# Fitting a minibinder to a DUF2188 protein

An arginine sits in a loop just after a serine and an aspartate, placing a long, positively charged side chain beside a hydroxyl and a negative charge. It is the landmark of this site on the target, a DUF2188 domain-containing protein from Bacillales.

Target sequence: MPWNNQDYPDSFKNLDDPVREKAIDIANALVRDGYEDSRAIPIALDRAREYVHGDDDGGRPVYEVREDGEEWVLRKKGSDRAILREDTKDDLLDKAKPRINDENGVLKIYKGDGELEDTLYEG

The starting design is a helical minibinder of 64 residues: MTANERIARLLKENPELHRELIEFGKMPISDEVVKAFSAEIAEKLGVNAEDLFRFQDRYVARNQ

The two are predicted to dock like this:
């Protein structure tokens, strides 16, 4: 059953009202798209905070592809955690592009020297 | 025994919580959200939440 303002995940209880309302909307959409609750809830919380706080790309999450030593990594902007690691840029992009596109994210691709090479899904 | 050694042992003894911790670390979400959900795992393990988050961060190593 879909969540609502009277029946939402416990992790949403301390959110400000506009953030919680957005989180409910996003979580319901993710579950409708086939996500398990255990994944939908954390993603929805994260997206709702970005939407309400007004990031540069209209509240859309921004992800970065960078070389890190001998590997290529996908990270969310502002995070040191690697979401994906691959030995080559092509392998990393093959996995990152569909995932970030499906999540309505913006994907910034950097060269090995640190300069921006391309930005996808901006529009 | 250090906090990291204790956490490693507890995760070996609780493989389902170990899998959850790894999965949260790989989600395309902010560190703040990962930390919030890792705190629930820390409570179940009986360990300090900040120690668990630092353990999780080191476990998802970049490369060698």
């Amino acid at each position: 059953m879909p969540w609502n303002n009277q029946d939402y995940p416990d992790s949403f209880k301390n959110l400000d009202d506009p953030v919680r309302e957005k989180a409910i909307d996003i979580a319901n959409a993710l579950v409708r798209d086939g996500y398990e609750d255990s994944r939908a809830i954390p993603i929805a919380l994260d997206r709702a905070r970005e939407y309400v706080h007004g990031d540069d790309d209209g509240g859309r999450p921004v992800y970065e592809v960078r070389e890190d030593g001998e590997e290529w990594v996908l990270r969310k902007k502002g995070s040191d955690r690697a979401i994906l690691r691959e030995d080559t840029k092509d392998d990393l992009l093959d996995k990152a592009k569909p995932r970030i596109n499906d999540e309505n994210g913006v994907l910034k691709i950097y060269k090995g020297d640190g300069e921006l090479e391309d930005t996808l899904y901006e529009g | 025994m250090t906090a990291n050694e204790r956490i490693a042992r507890l995760l070996k003894e609780n493989p389902e919580l170990h899998r959850e911790l790894i999965e949260f670390g790989k989600m395309p979400i902010s560190d703040e959200v990962v930390k919030a959900f890792s705190a629930e795992i820390a409570e179940k393990l009986g360990v300090n939440a900040e120690d668990l988050f630092r353990f999780q961060d080191r476990y998802v190593a970049r490369n060698q």

That arginine is the target's R81. Every structure and every verdict on binding here comes from computation, and none from experiment. Each variant is made from the running best and compared with it.

## The binder's second and third helices

The first variant carries M27S, in the loop between these helices, and it ranks worse than the starting design. Serine gives up methionine's long nonpolar side chain, but neither design can be placed reliably on the target, so no particular contact can be blamed.

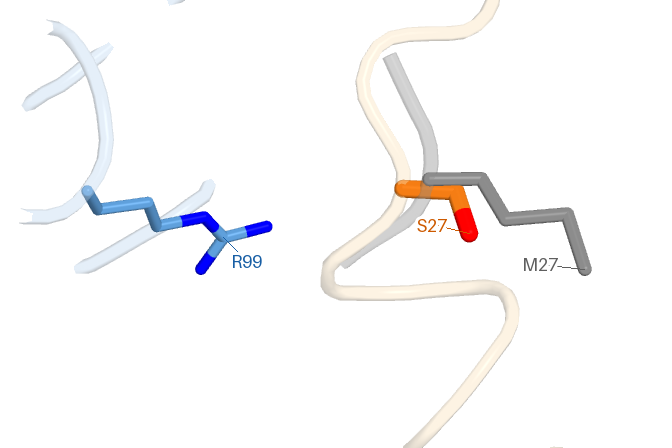
M27S near target R99, with the old binder laid onto the new pose, the old side chain in gray, the new in orange and target residues in blue. Throughout, dashed lines are the polar contacts of just the one model drawn; the text follows the consensus of the predictions, so the two can differ.

G25Q in helix 2, paired with F37V in helix 3, leaves the ranking about where it was. One mutation adds a polar side chain and the other removes an aromatic ring. The binder's placement remains uncertain, and the starting design stays the running best.

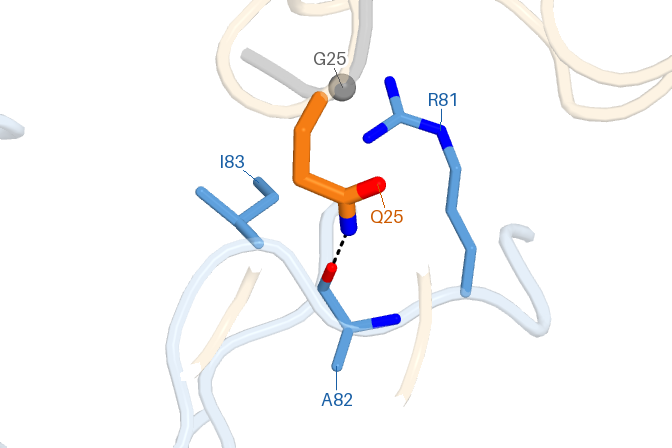
G25Q beside target R81, A82 and I83, with the old binder laid onto the new pose.

Trimming a helix 3 side chain with V33A is disfavored by the calculation. Alanine offers less hydrophobic surface than valine, although without a dependable pose for either design that is only a possible cause.

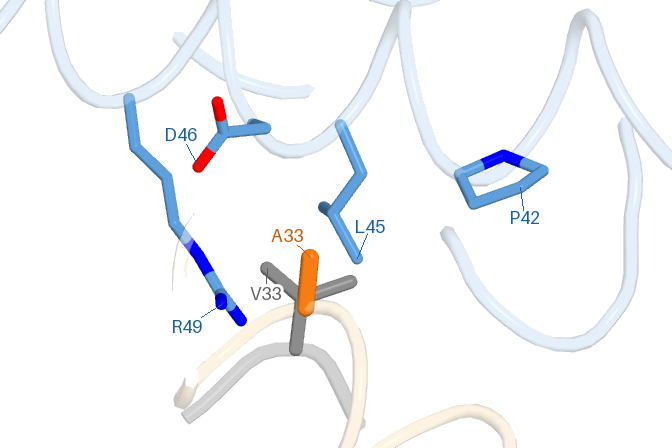
V33A with target P42, L45, D46 and R49.

The combination of E23L in helix 2 and E40D in helix 3 is predicted to boost binding. The binder now settles into a defined position, with its L23 against target Y35 and its D40 in a salt bridge with target R39. Leucine suits an aromatic neighbor, while aspartate keeps glutamate's charge on a shorter, less flexible arm. Either or both could account for the gain, and both pass into the new running best.

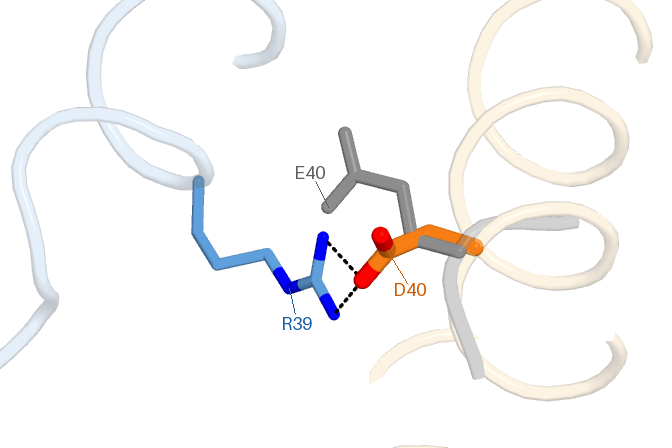
E40D and target R39, with the old binder superimposed on the new pose.

## Along the target's strands

In helix 4, A61V and R62M together are predicted to be harmless, with no real gain. Binder A61 rests against target A82 and L84 and shares a backbone hydrogen bond with R85, whereas valine only grazes the target's A82, I83 and L84. Binder R62 pairs with target E71 and D87, while methionine leans on R85 instead. Binder D57 also loses its hydrogen bond and salt bridge to target R85. The contacts do not explain why these losses cost so little, and neither mutation is kept.

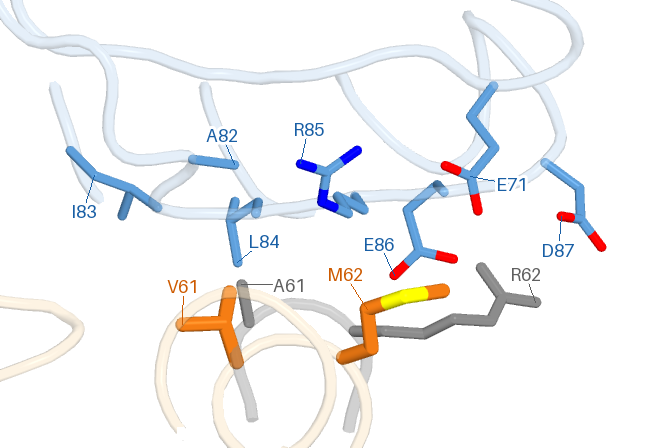
A61V and R62M among target E71 and residues A82 through D87.

## Around target R81 and R39

With D31M in helix 3, the modelled interface deteriorates sharply. Binder D31 fits the target's loop closely: it hydrogen-bonds to S79 and the backbone of D80, lies against S79 and R81, and forms a salt bridge with R81. These attractions apparently outweigh the nearby negative charge of target D80. Methionine has no charge and accepts hydrogen bonds poorly, and the variant has no reliable placement.

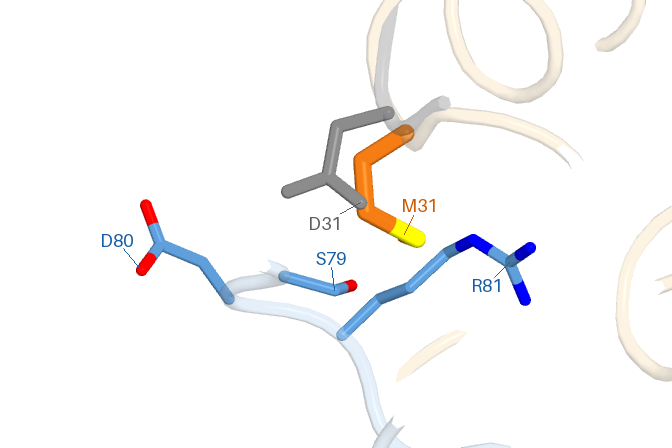
D31M at target S79, D80 and R81, with the variant laid onto the earlier design's pose.

The charge reversal D40K is predicted to diminish binding greatly. Aspartate at this binder position pairs with target R39, while lysine would bring a positive charge toward that arginine, and the pose becomes uncertain. Charge may not be the whole story, since the designs with the original glutamate, which also lack binder L23, have no settled pose either.

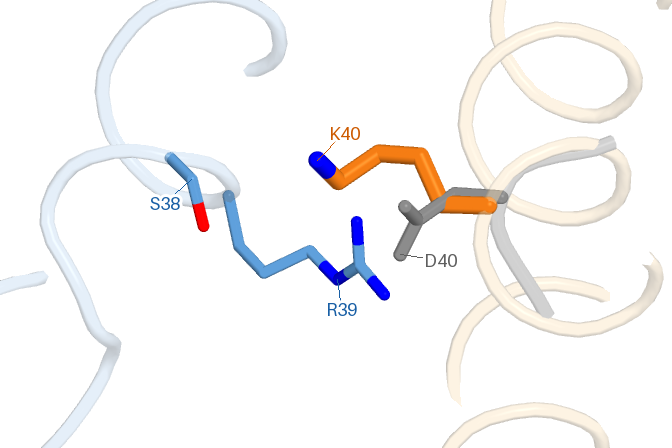
D40K near target S38 and R39, with the variant overlaid on the earlier pose.

## The binder's tail and the surface near target I83

Q64F, at the binder's last residue, ranks far better. The glutamine's backbone hydrogen-bonds to target K95, yet the phenylalanine makes no lasting contact with the target. Other changes appear well away in the sequence: binder K26 gains packing against target I83, and binder P28 comes to rest on target P61 while losing a backbone hydrogen bond to K76. The benefit may therefore come from a shift in how the binder sits, though the contacts do not show how F64 would cause it. Q64F joins the running best.

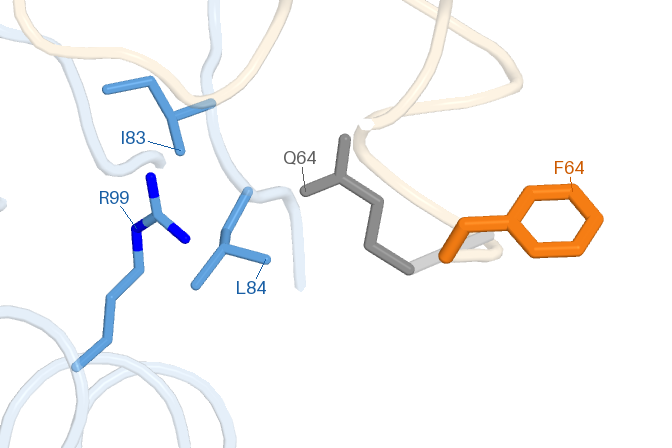
Q64F shown with target I83, L84 and R99.

A variant combining K26D in helix 2 with A61N in helix 4 is strongly disfavored. Binder D26 gains a salt bridge with target R99, but loses the lysine's packing on I83 and the backbone hydrogen bond to R99. Binder N61 still touches target L84 and hydrogen-bonds to E86 and the backbone of R85, but gives up alanine's backbone-to-backbone bond and its packing on A82 and R85.

Elsewhere, binder V60 moves against target A82, I83 and L84, while binder P28 leaves target P61 and K76 and binder I29 leaves target D46. The new contacts seem unable to repay the disturbed fit, though the damage cannot be assigned to one mutation.

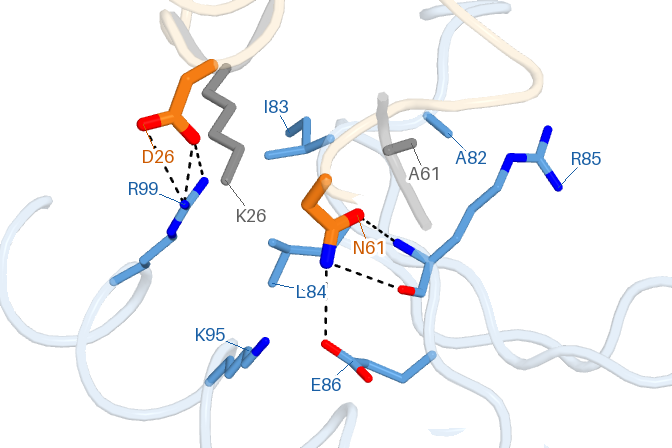
K26D and A61N with target A82 through E86, K95 and R99.

## The target's R81 loop and Y35

Placing an aromatic ring in helix 3 with D31Y is predicted to be very harmful. The aspartate's network with target S79, D80 and R81 gives way to an undefined pose. Tyrosine can form hydrogen bonds, but like methionine it is larger and uncharged, which suggests that this loop needs a compact carboxylate.

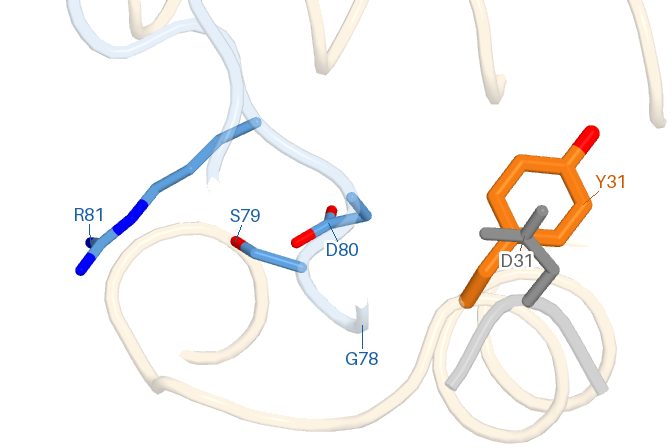
D31Y beside target G78, S79, D80 and R81.

F24W in helix 2, made together with D31L, ranks far worse. In the running best, binder F24 lies against target Y35 and R39, and binder D31 holds the R81 loop. The variant cannot be positioned with any certainty. Leucine resembles aspartate in shape but lacks its charge and hydrogen bonding. Given the other replacements at position 31, that could suffice to explain the result, leaving the effect of tryptophan unknown.

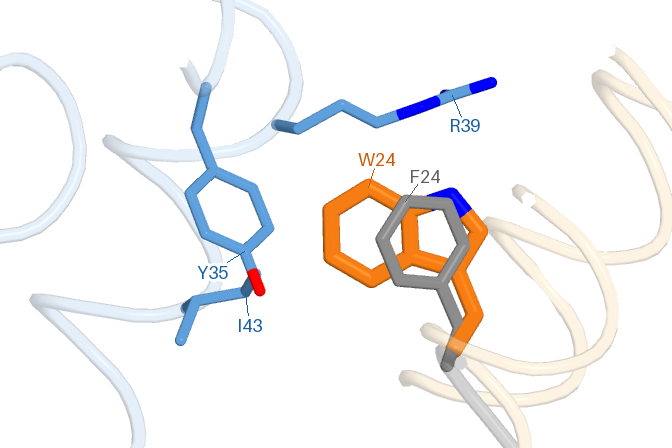
F24W near target Y35, R39 and I43, with the variant laid onto the earlier pose.

## Charged residues on binder helices 3 and 4

E43K reverses a charge on helix 3 and makes little difference to the calculation. Neither glutamate nor lysine holds a persistent contact with the target. Compared with D40K, about a turn away, this suggests that the cost of a reversal depends on whether the residue has a partner. The running best keeps E43.

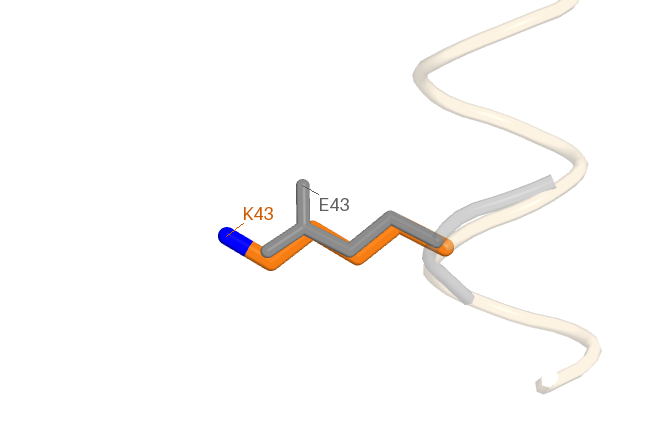
E43K, with no target residue close enough to be drawn.

The calculation disfavors R58Y in helix 4. Binder R58 forms a salt bridge with target E71 and lies along R85 despite their shared positive charge, while tyrosine engages neither steadily. Binder R62 loses its salt bridge with target D87 and moves against the like-charged R85. Binder D57 also loses its backbone hydrogen bond to target R85, and binder D31 its packing on target R81. A new hydrogen bond from binder K26 to the backbone of target I83 apparently does not compensate.

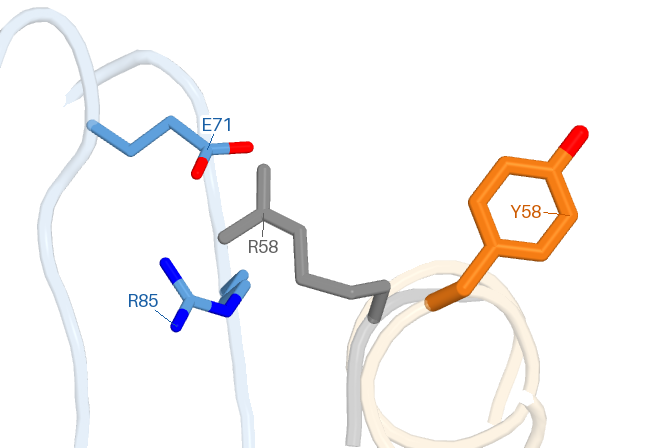
R58Y with target E71 and R85.

## The binder's central loop and the end of helix 2

S30R, in the loop leading into helix 3, is predicted to diminish binding. Binder S30 hydrogen-bonds to target D46 through both its backbone and its hydroxyl. Arginine keeps only the backbone bond and forms no salt bridge, despite the opposite charges, so the short hydroxyl probably has the more suitable reach.

The surrounding fit shifts too. Binder F24 lifts off target R39, and binder K26 no longer lies against target I83 and R99. In exchange, binder R19 bonds to the backbone of target D33, and binder P28 gains contact with target Y63 and a backbone hydrogen bond to K76.

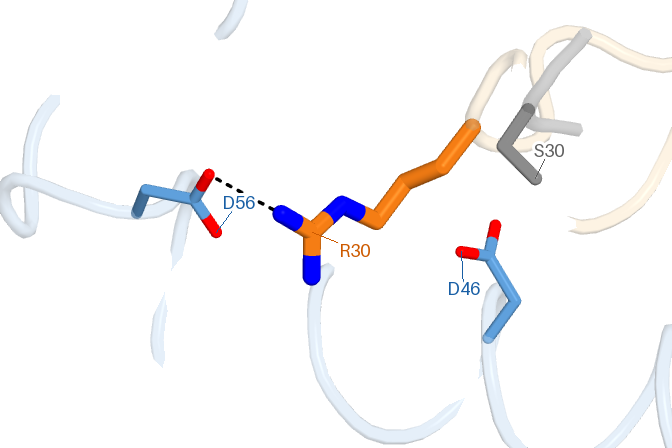
S30R with target D46 and D56.

When K26R exchanges one positive side chain for another, the modelled interface deteriorates severely. Arginine retains the backbone hydrogen bond to target R99 but loses lysine's packing against I83 and R99. Binder P28 trades its packing on target P61 and K76 for contact with Y63 and a backbone bond to K76, and binder R58 stops resting on target R85. Both arginine and aspartate at position 26 lose the I83 contact, which suggests that lysine serves here through the fit of its slender hydrocarbon stem.

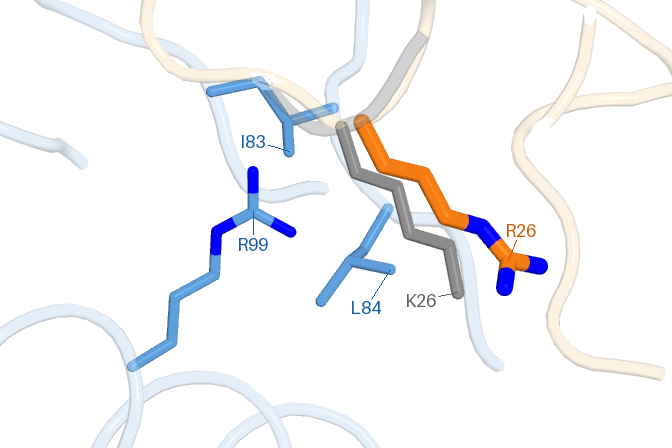
K26R beside target I83, L84 and R99.

## Where helix 4 meets target R81

Enlarging an aromatic side chain in helix 4 with F53W is predicted to be helpful. Both rings lie against target R81, and tryptophan's broader, more electron-rich face is plausibly the better partner for an arginine. Binder V33 also gains contact with target P42, while binder D31 loses its packing on R81 but keeps the salt bridge. The mutation is carried forward.

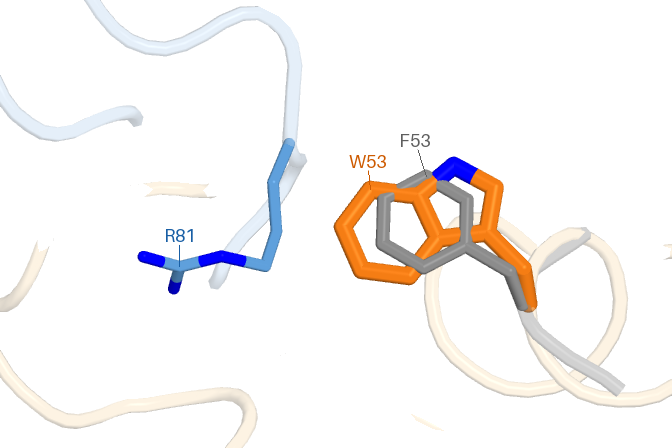
F53W against target R81.

## The whole interface

The best design overall carries E23L, E40D, F53W and Q64F. It ranks far better than the start, and its interface is predicted with confidence.

Final sequence: MTANERIARLLKENPELHRELILFGKMPISDEVVKAFSADIAEKLGVNAEDLWRFQDRYVARNF

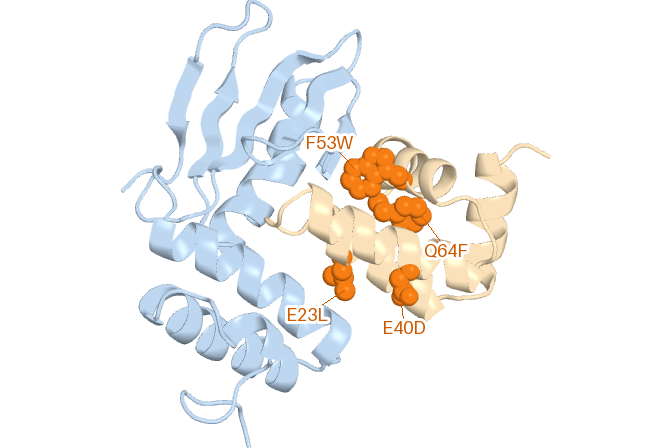
The final complex, with the target in pale blue, the binder in pale orange and the side chains that differ from the start as orange spheres.

The predictions favor a binder that meets target R81 in several ways: an aspartate at position 31 that also hydrogen-bonds to the neighboring loop, a tryptophan at 53, a valine at 34, and backbone hydrogen bonds from positions 25, 27 and 29. At target R39 they favor negative charge, supplied by binder D40 and E20. Binder F24, M27, I29, V33 and F37 together cover the nonpolar surface around target Y35, P42 and I43, although their individual importance is less well established.

Elsewhere on the binder, the favored choices are lysine at 26 to lie against target I83 and R99, serine at 30 to bond with target D46, and arginine at 58 to pair with target E71. Phenylalanine at 64 is strongly favored, apparently for indirect reasons. Leucine at 23 is never tested alone and is not among the final contacts. Position 43 tolerates lysine, and positions 61 and 62 tolerate valine and methionine together.

The calculations argue against an uncharged, bulkier residue at binder position 31, a positive charge at 40, tyrosine at 58 and, more tentatively, smaller side chains at 27 and 33. They also discourage choosing by charge alone at 26 and 30, where the shape and reach of the side chain appear to matter more.